# Designing an antibody Fv against a Bacillaceae metal ABC transporter ATPase

Target, a metal ABC transporter ATPase from Bacillaceae (possibly one domain of it): MLTKIKNTLVHTKIEKLLKKYEIIVKHYLPGRIRLGFSEWEEKSESVITMLDELRKDPDIYSIEFTKETGSVLILFNKEEMNNRSTLERWLRTIEKYA

Starting heavy (HC) and light (LC) chains, each numbered sequentially: VH: QVQLQQSRAELARPGASVKMSCKASGYTFTDKDMQWVKQRPGQALEWIGYIWPLSDSTKNNQKFKDKATLTADKSSSTAYMQLSSLTSDDSAVYYCARMSADDSYWGQGTTLTVSS VL: DIVLTQSPAILSVTPGDSVSLSCRASQSVGNDPHWYQQRSHESPRLLITYTSTLQSGIPSRFSGNGSGTDFTLNINSVETEDFGMYFCQQNYRQIYTFGGGTKLEIK

Here is the predicted structure of the unmutated complex.
Amino acid sequence: MLTKIKNTLVHTKIEKLLKKYEIIVKHYLPGRIRLGFSEWEEKSESVITMLDELRKDPDIYSIEFTKETGSVLILFNKEEMNNRSTLERWLRTIEKYA
Amino acid sequence: QVQLQQSRAELARPGASVKMSCKASGYTFTDKDMQWVKQRPGQALEWIGYIWPLSDSTKNNQKFKDKATLTADKSSSTAYMQLSSLTSDDSAVYYCARMSADDSYWGQGTTLTVSS
Amino acid sequence: DIVLTQSPAILSVTPGDSVSLSCRASQSVGNDPHWYQQRSHESPRLLITYTSTLQSGIPSRFSGNGSGTDFTLNINSVETEDFGMYFCQQNYRQIYTFGGGTKLEIK
């Protein structure tokens, strides 16, 4: 129960960051997420830098960007979605370059 | 249809440098990493590195850090690999490849022969 | 660095035989590995991703399985077009490695 409550807090922080930067979750499966960056694709050396830093993470397997649609496909270690320390690491990377 | 068209075979002397090309079509060049792979005759594949053309970021196999330089030209949708300080061990077929999450497309290979 | 060790190096069979090719990783490889076929004088061809996901257009006689560090490519009833090189590949943490390969040849 305590671990689940703490993971919920991290998920809430991630959701708030997605809203702040107008990032839309287009599709999600375990280990696979597609994000939309419609407001960011024309402004965004910082989005590109953020993606480059995220893809260095040991639990991020690939990031594929489609510039025409502002879409980013992220493949990741599905075993990490309930790992608070991993989620917090990803959150710190997003916050640093946002 | 995704296609990767590689430059013609190269013949070089020891100590020289060569630069090979890989022209991409059928997809948006900047969206995906471009991989480079070495294969000596009758031997296994060796990963050299990749370039992400959107950001120009690269990552190299440590073995090839001082051997191979990867670049990309977004305007021509072409990736390049330069090999320096050539020796006979550099004689091989070199492939470019797009190895994505769900698919894999390979060029036809460029043969490099290094002879004294 | 993750090392992929394939065995056997050479596998001599008669068409119609069923075979298994081994790939052992030196440590866990996340959702990897992937399997490639390379016929003589051809570029590599992706057969299977993420241990067991068969690629579109690949015959169902090919299958993959494994867990931990031990992985297998299976070919049920080898056909004449199946002879060639097979290798496993991983890209955990954006570092790509290939196994040494198994040559499948006619007995």

All structures and binding changes here are computed predictions, not experimental observations.

## CDR-L2 and CDR-H2

Does LC Thr51Val cost us anything in binding to the target?

Prediction: No, binding holds. Neither side chain keeps steady contact with the target, so trading a hydroxyl for a methyl in CDR-L2 probably matters little. The starting design stays.

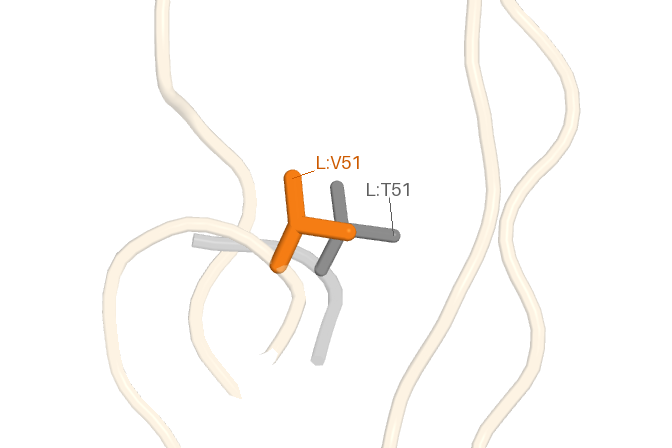
LC Thr51Val, with no target residue close enough to draw; close-ups show old side chains in gray, new ones in orange and target residues in blue. Throughout, dashed lines are the polar contacts of just the one model drawn; the text counts only contacts that most of the models share.

How does HC Trp52Asn rate for affinity: positive, negative or null?

Prediction: Negative, most likely. In CDR-H2, the tryptophan lies against Leu51, Asp52 and Arg55 on a target helix. With asparagine, no reliable binding arrangement emerges, perhaps because a small amide cannot cover the same surface.

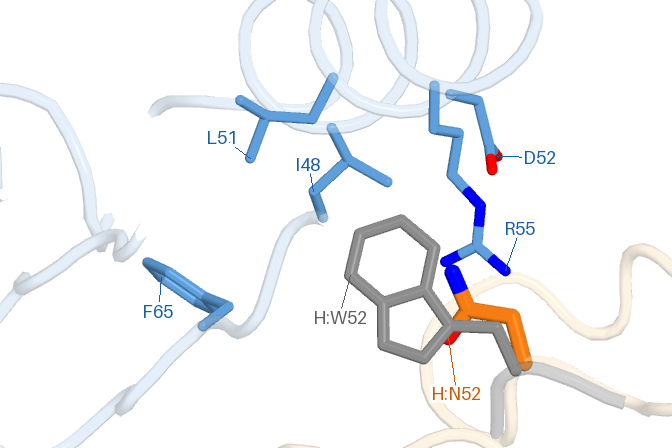
HC Trp52Asn laid onto the earlier design's pose, with target Ile48, Leu51, Asp52, Arg55 and Phe65.

Would HC Trp52Arg make a stronger or a weaker candidate?

Prediction: Weaker, it seems, and its placement on the target is uncertain. Arginine could in principle pair with target Asp52, but it would also approach target Arg55 and give up the broad ring.

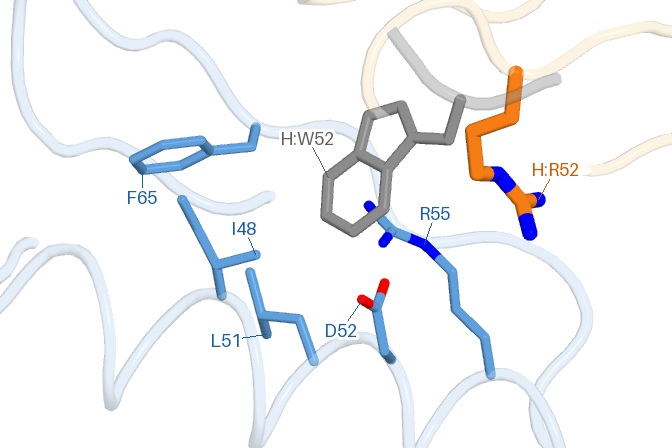
HC Trp52Arg with target Ile48, Leu51, Asp52, Arg55 and Phe65.

Would HC Ser55Tyr be expected to raise or lower binding?

Prediction: Lower it, most likely. The serine hydrogen-bonds to target Asp52, while the variant has no trustworthy pose. Tyrosine carries its hydroxyl much farther out and may be too bulky here.

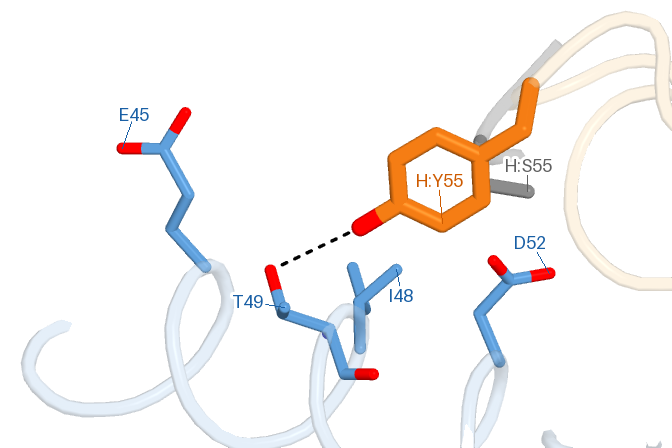
HC Ser55Tyr with target Glu45, Ile48, Thr49 and Asp52.

Is HC Trp52Tyr worse at binding than the best design so far?

Prediction: Yes, it is worse, again without a dependable pose. An aromatic ring alone seems insufficient: all three replacements suggest that the helix suits tryptophan's large, flat indole. HC Trp52 stays.

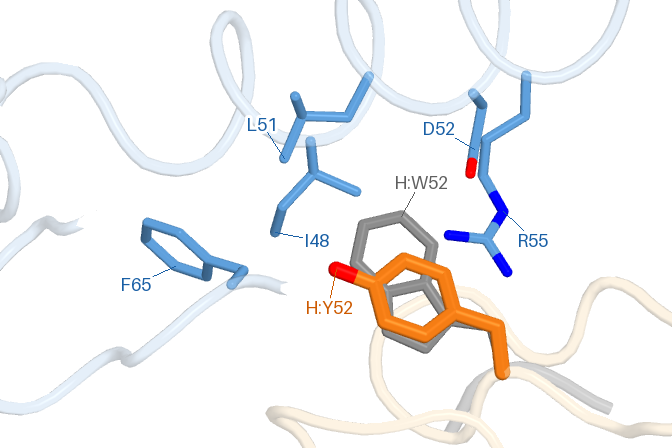
HC Trp52Tyr with target Ile48, Leu51, Asp52, Arg55 and Phe65.

## The light chain around target Tyr61

Does LC Tyr92Trp come at a cost in binding?

Prediction: Yes, binding weakens. The CDR-L3 tyrosine rests against Tyr61 on a target strand, and the variant cannot be placed with confidence. The larger ring may fit poorly, so the tyrosine is kept.

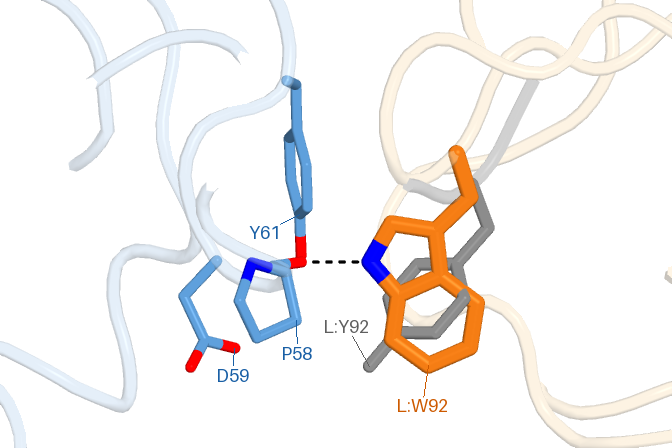
LC Tyr92Trp with target Pro58, Asp59 and Tyr61.

Is LC Asp32Phe positive, negative or null for affinity?

Prediction: Strongly positive, most likely. This CDR-L1 aspartate has no lasting target contact, whereas phenylalanine packs against target Tyr61, plausibly giving that ring a better partner than a charged group.

Its neighbors engage too. LC Tyr50 now meets target Tyr61, and LC Asn91 and LC Asn31 hydrogen-bond to the target backbone at Tyr61 and Lys78, respectively. This becomes the best design so far.

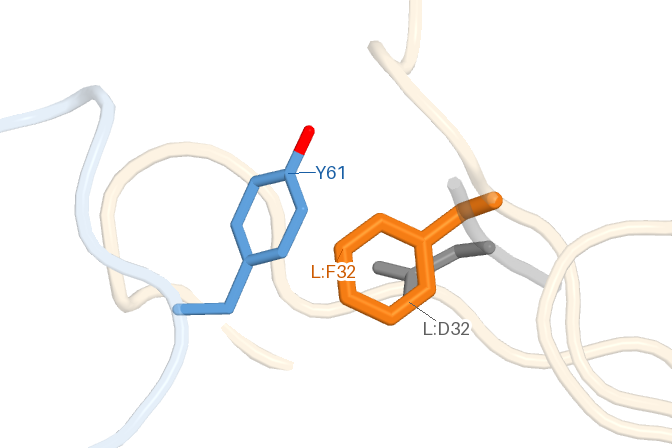
LC Asp32Phe with target Tyr61.

Would adding LC Asn31Asp give a stronger or a weaker candidate?

Prediction: Stronger, it seems. The asparagine already packs and hydrogen-bonds with target Tyr61 and Lys78. Aspartate, nearly the same shape, keeps those contacts and adds a salt bridge to Lys78, the likely source of the gain. The change is carried forward.

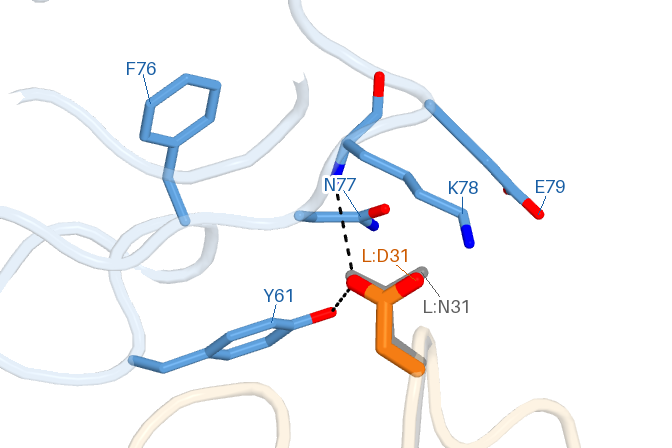
LC Asn31Asp with target Tyr61, Phe76, Asn77, Lys78 and Glu79.

## CDR-H3, CDR-L3 and CDR-H1

Relative to the best design so far, should HC Asp102Glu raise or lower binding?

Prediction: Neither; binding likely stays about the same. From CDR-H3, either acid forms a salt bridge with target Arg32. The longer glutamate also reaches target Leu73, to no evident benefit, so aspartate remains.

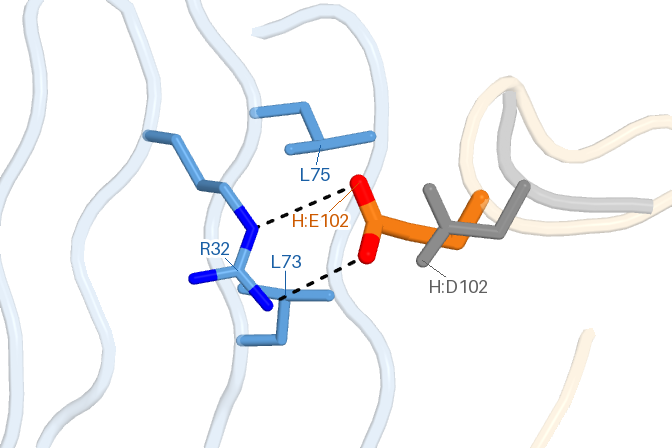
HC Asp102Glu with target Arg32, Leu73 and Leu75.

Is LC Arg93Gly a worse binder than the best design so far?

Prediction: Yes, much worse. The CDR-L3 arginine lies against Pro58 in a target loop, and their backbones hydrogen-bond. Glycine only grazes target Tyr61.

HC Ala101 gains a backbone hydrogen bond to target Glu64, but LC Asp31 loses part of its hold on target Tyr61 and Lys78. A flexible glycine may loosen the light chain's seating, and it is not kept.

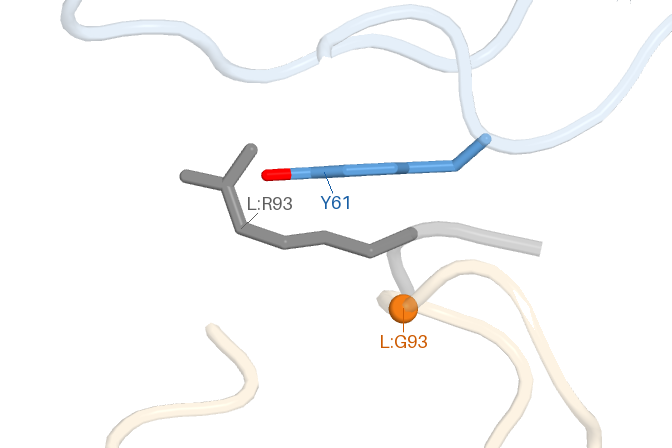
LC Arg93Gly with target Tyr61, the old binder laid onto the new pose.

Do we give up any binding with HC Asp31Asn?

Prediction: No, binding holds. In CDR-H1, both residues pack against target Phe65 and Thr66 and hydrogen-bond to the backbone of Lys67, so the charge appears dispensable. Asparagine adds a backbone hydrogen bond with target Phe65, and HC Thr28 settles against target Glu68, without a clear gain. Aspartate stays.

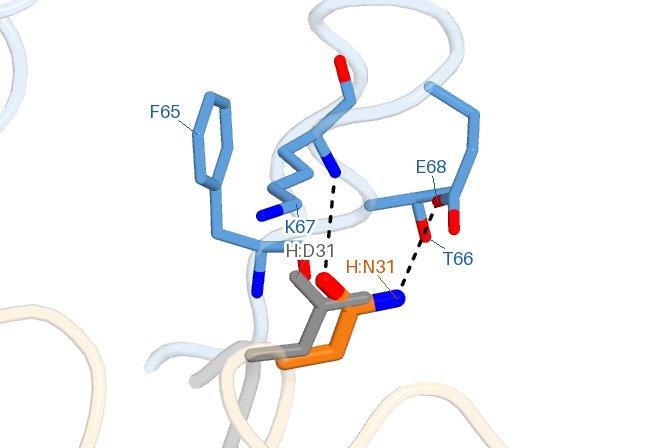
HC Asp31Asn with target Phe65, Thr66, Lys67 and Glu68.

## CDR-L1 and CDR-H1

For affinity, does LC Phe32Met count as positive, negative or null?

Prediction: Strongly negative, most likely. Methionine still packs against target Tyr61, so the contacts alone do not explain the drop. A rigid, flat ring may match the tyrosine better than a flexible chain does, and phenylalanine is retained.

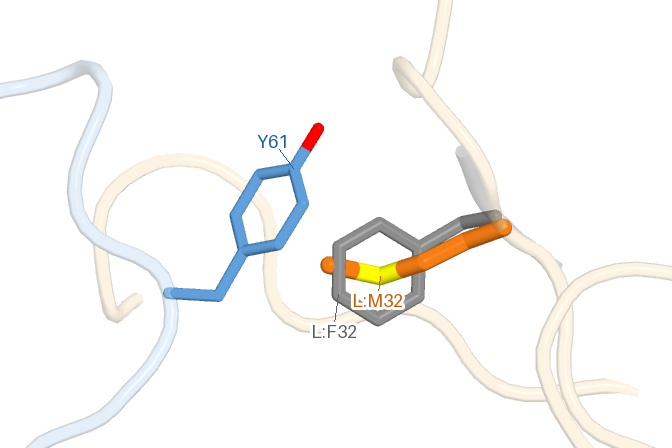
LC Phe32Met with target Tyr61.

Is LC Asp31Met a stronger or a weaker candidate?

Prediction: Weaker, it seems. Methionine keeps the packing on target Tyr61 but loses aspartate's hydrogen bonds and its salt bridge to target Lys78. Elsewhere, LC Tyr50 and LC Asn91 let go of target Tyr61, although LC Arg93 gains a salt bridge to target Asp59. The position appears to prefer a polar group, and aspartate remains.

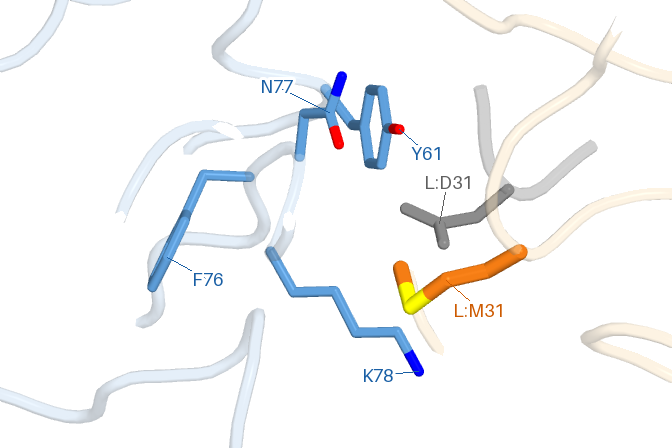
LC Asp31Met with target Tyr61, Phe76, Asn77 and Lys78.

Should we expect HC Thr28Lys to raise or lower binding?

Prediction: Lower it sharply, most likely. The CDR-H1 threonine only brushes target Lys67 and Glu68, while lysine forms a salt bridge with Glu68. Across the interface, however, LC Asp31 stops packing on target Lys78 and LC Asn91 loses its hydrogen bond to the target Tyr61 backbone. The new ion pair may come at the expense of the overall fit, so threonine stays.

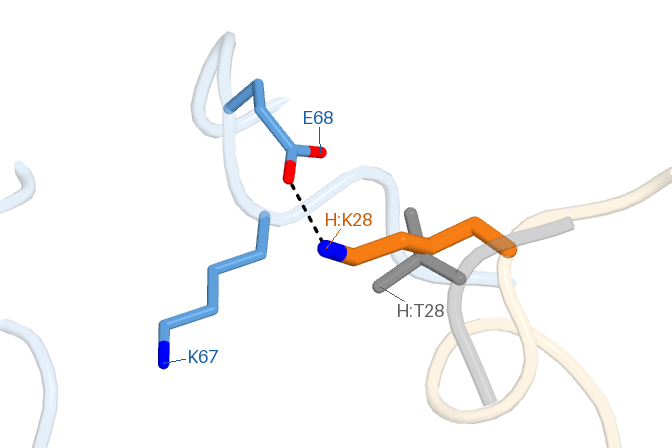
HC Thr28Lys with target Lys67 and Glu68.

## The target helix and its adjoining loop

Does HC Ser57Phe bind worse than the best design so far?

Prediction: No, it binds better. The CDR-H2 serine hydrogen-bonds to target Asp52, whereas phenylalanine spreads across Asp52, Arg55 and Lys56. Charged side chains have nonpolar stems, and covering these may outweigh the lost bond.

LC Arg93 also gains a salt bridge to target Asp59, and LC Gln94 a hydrogen bond to the backbone of target Asp57. This is now the best design so far.

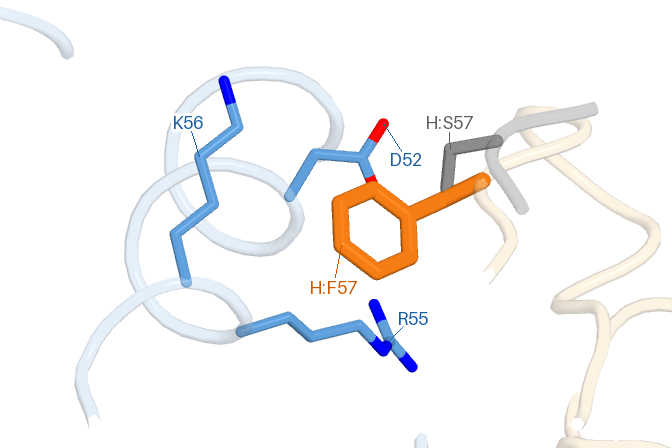
HC Ser57Phe with target Asp52, Arg55 and Lys56.

With HC Phe57 in place, does LC Arg93Gly cost us binding?

Prediction: Yes, binding drops. Glycine makes a backbone hydrogen bond with target Pro58, but arginine's packing there and its salt bridge to target Asp59 are gone. LC Asp31 also stops packing against target Lys78. The side chain seems to matter in both backgrounds, and it stays.

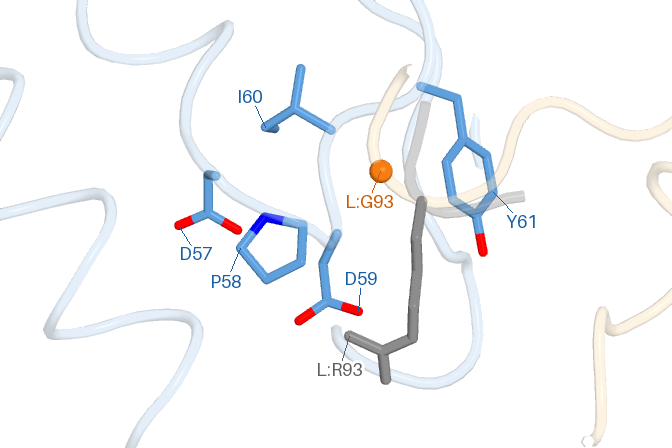
LC Arg93Gly with target Asp57, Pro58, Asp59, Ile60 and Tyr61.

Would you rate HC Asp33Phe positive, negative or null for affinity?

Prediction: Strongly negative, most likely. The CDR-H1 aspartate forms a salt bridge with target Arg55, and the variant yields no credible pose. Phenylalanine probably leaves that charge unpartnered while crowding the site, so it is dropped.

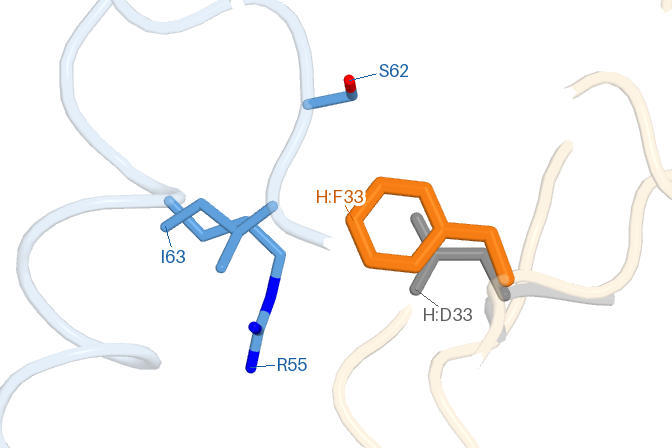
HC Asp33Phe with target Arg55, Ser62 and Ile63.

## What this target wants from a binder

The best design overall carries LC Asp32Phe/Asn31Asp and HC Ser57Phe. It has a confidently modelled interface and is predicted to bind far better than the start.

Its sequences: VH: QVQLQQSRAELARPGASVKMSCKASGYTFTDKDMQWVKQRPGQALEWIGYIWPLSDFTKNNQKFKDKATLTADKSSSTAYMQLSSLTSDDSAVYYCARMSADDSYWGQGTTLTVSS VL: DIVLTQSPAILSVTPGDSVSLSCRASQSVGDFPHWYQQRSHESPRLLITYTSTLQSGIPSRFSGNGSGTDFTLNINSVETEDFGMYFCQQNYRQIYTFGGGTKLEIK

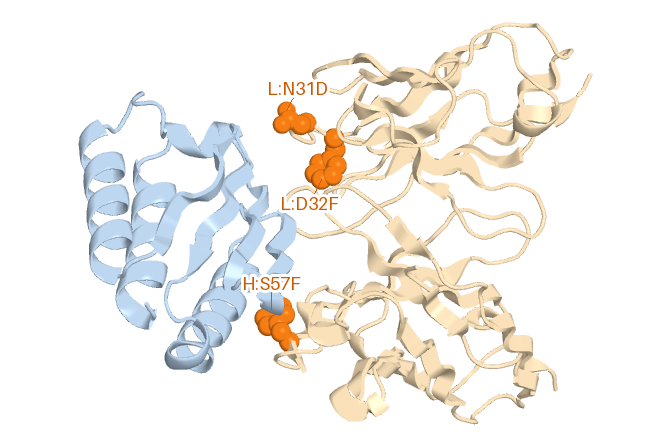
The whole final complex, with the target in pale blue, the binder in pale orange and the side chains that differ from the start as orange spheres.

Along the target helix from Ile48 to Lys56, the predictions favor broad rings at HC Trp52 and HC Phe57, a small hydrogen-bonding HC Ser55 beside target Asp52, and an acid at HC Asp33 for target Arg55.

On the light chain, they favor LC Phe32 and LC Tyr92 against target Tyr61, an acid at LC Asp31 for target Lys78, and the long, basic LC Arg93 along target Pro58 and Asp59. Either acid serves at HC position 102 opposite target Arg32, and HC position 31 and LC position 51 tolerate the similarly shaped replacements tried.

The predictions argue against replacing HC Trp52, adding bulk at HC Asp33, HC Ser55 or LC Tyr92, using methionine at LC positions 31 or 32, and trimming LC Arg93 to glycine. They also disfavor lysine at HC position 28, where a new salt bridge accompanies a much poorer predicted result.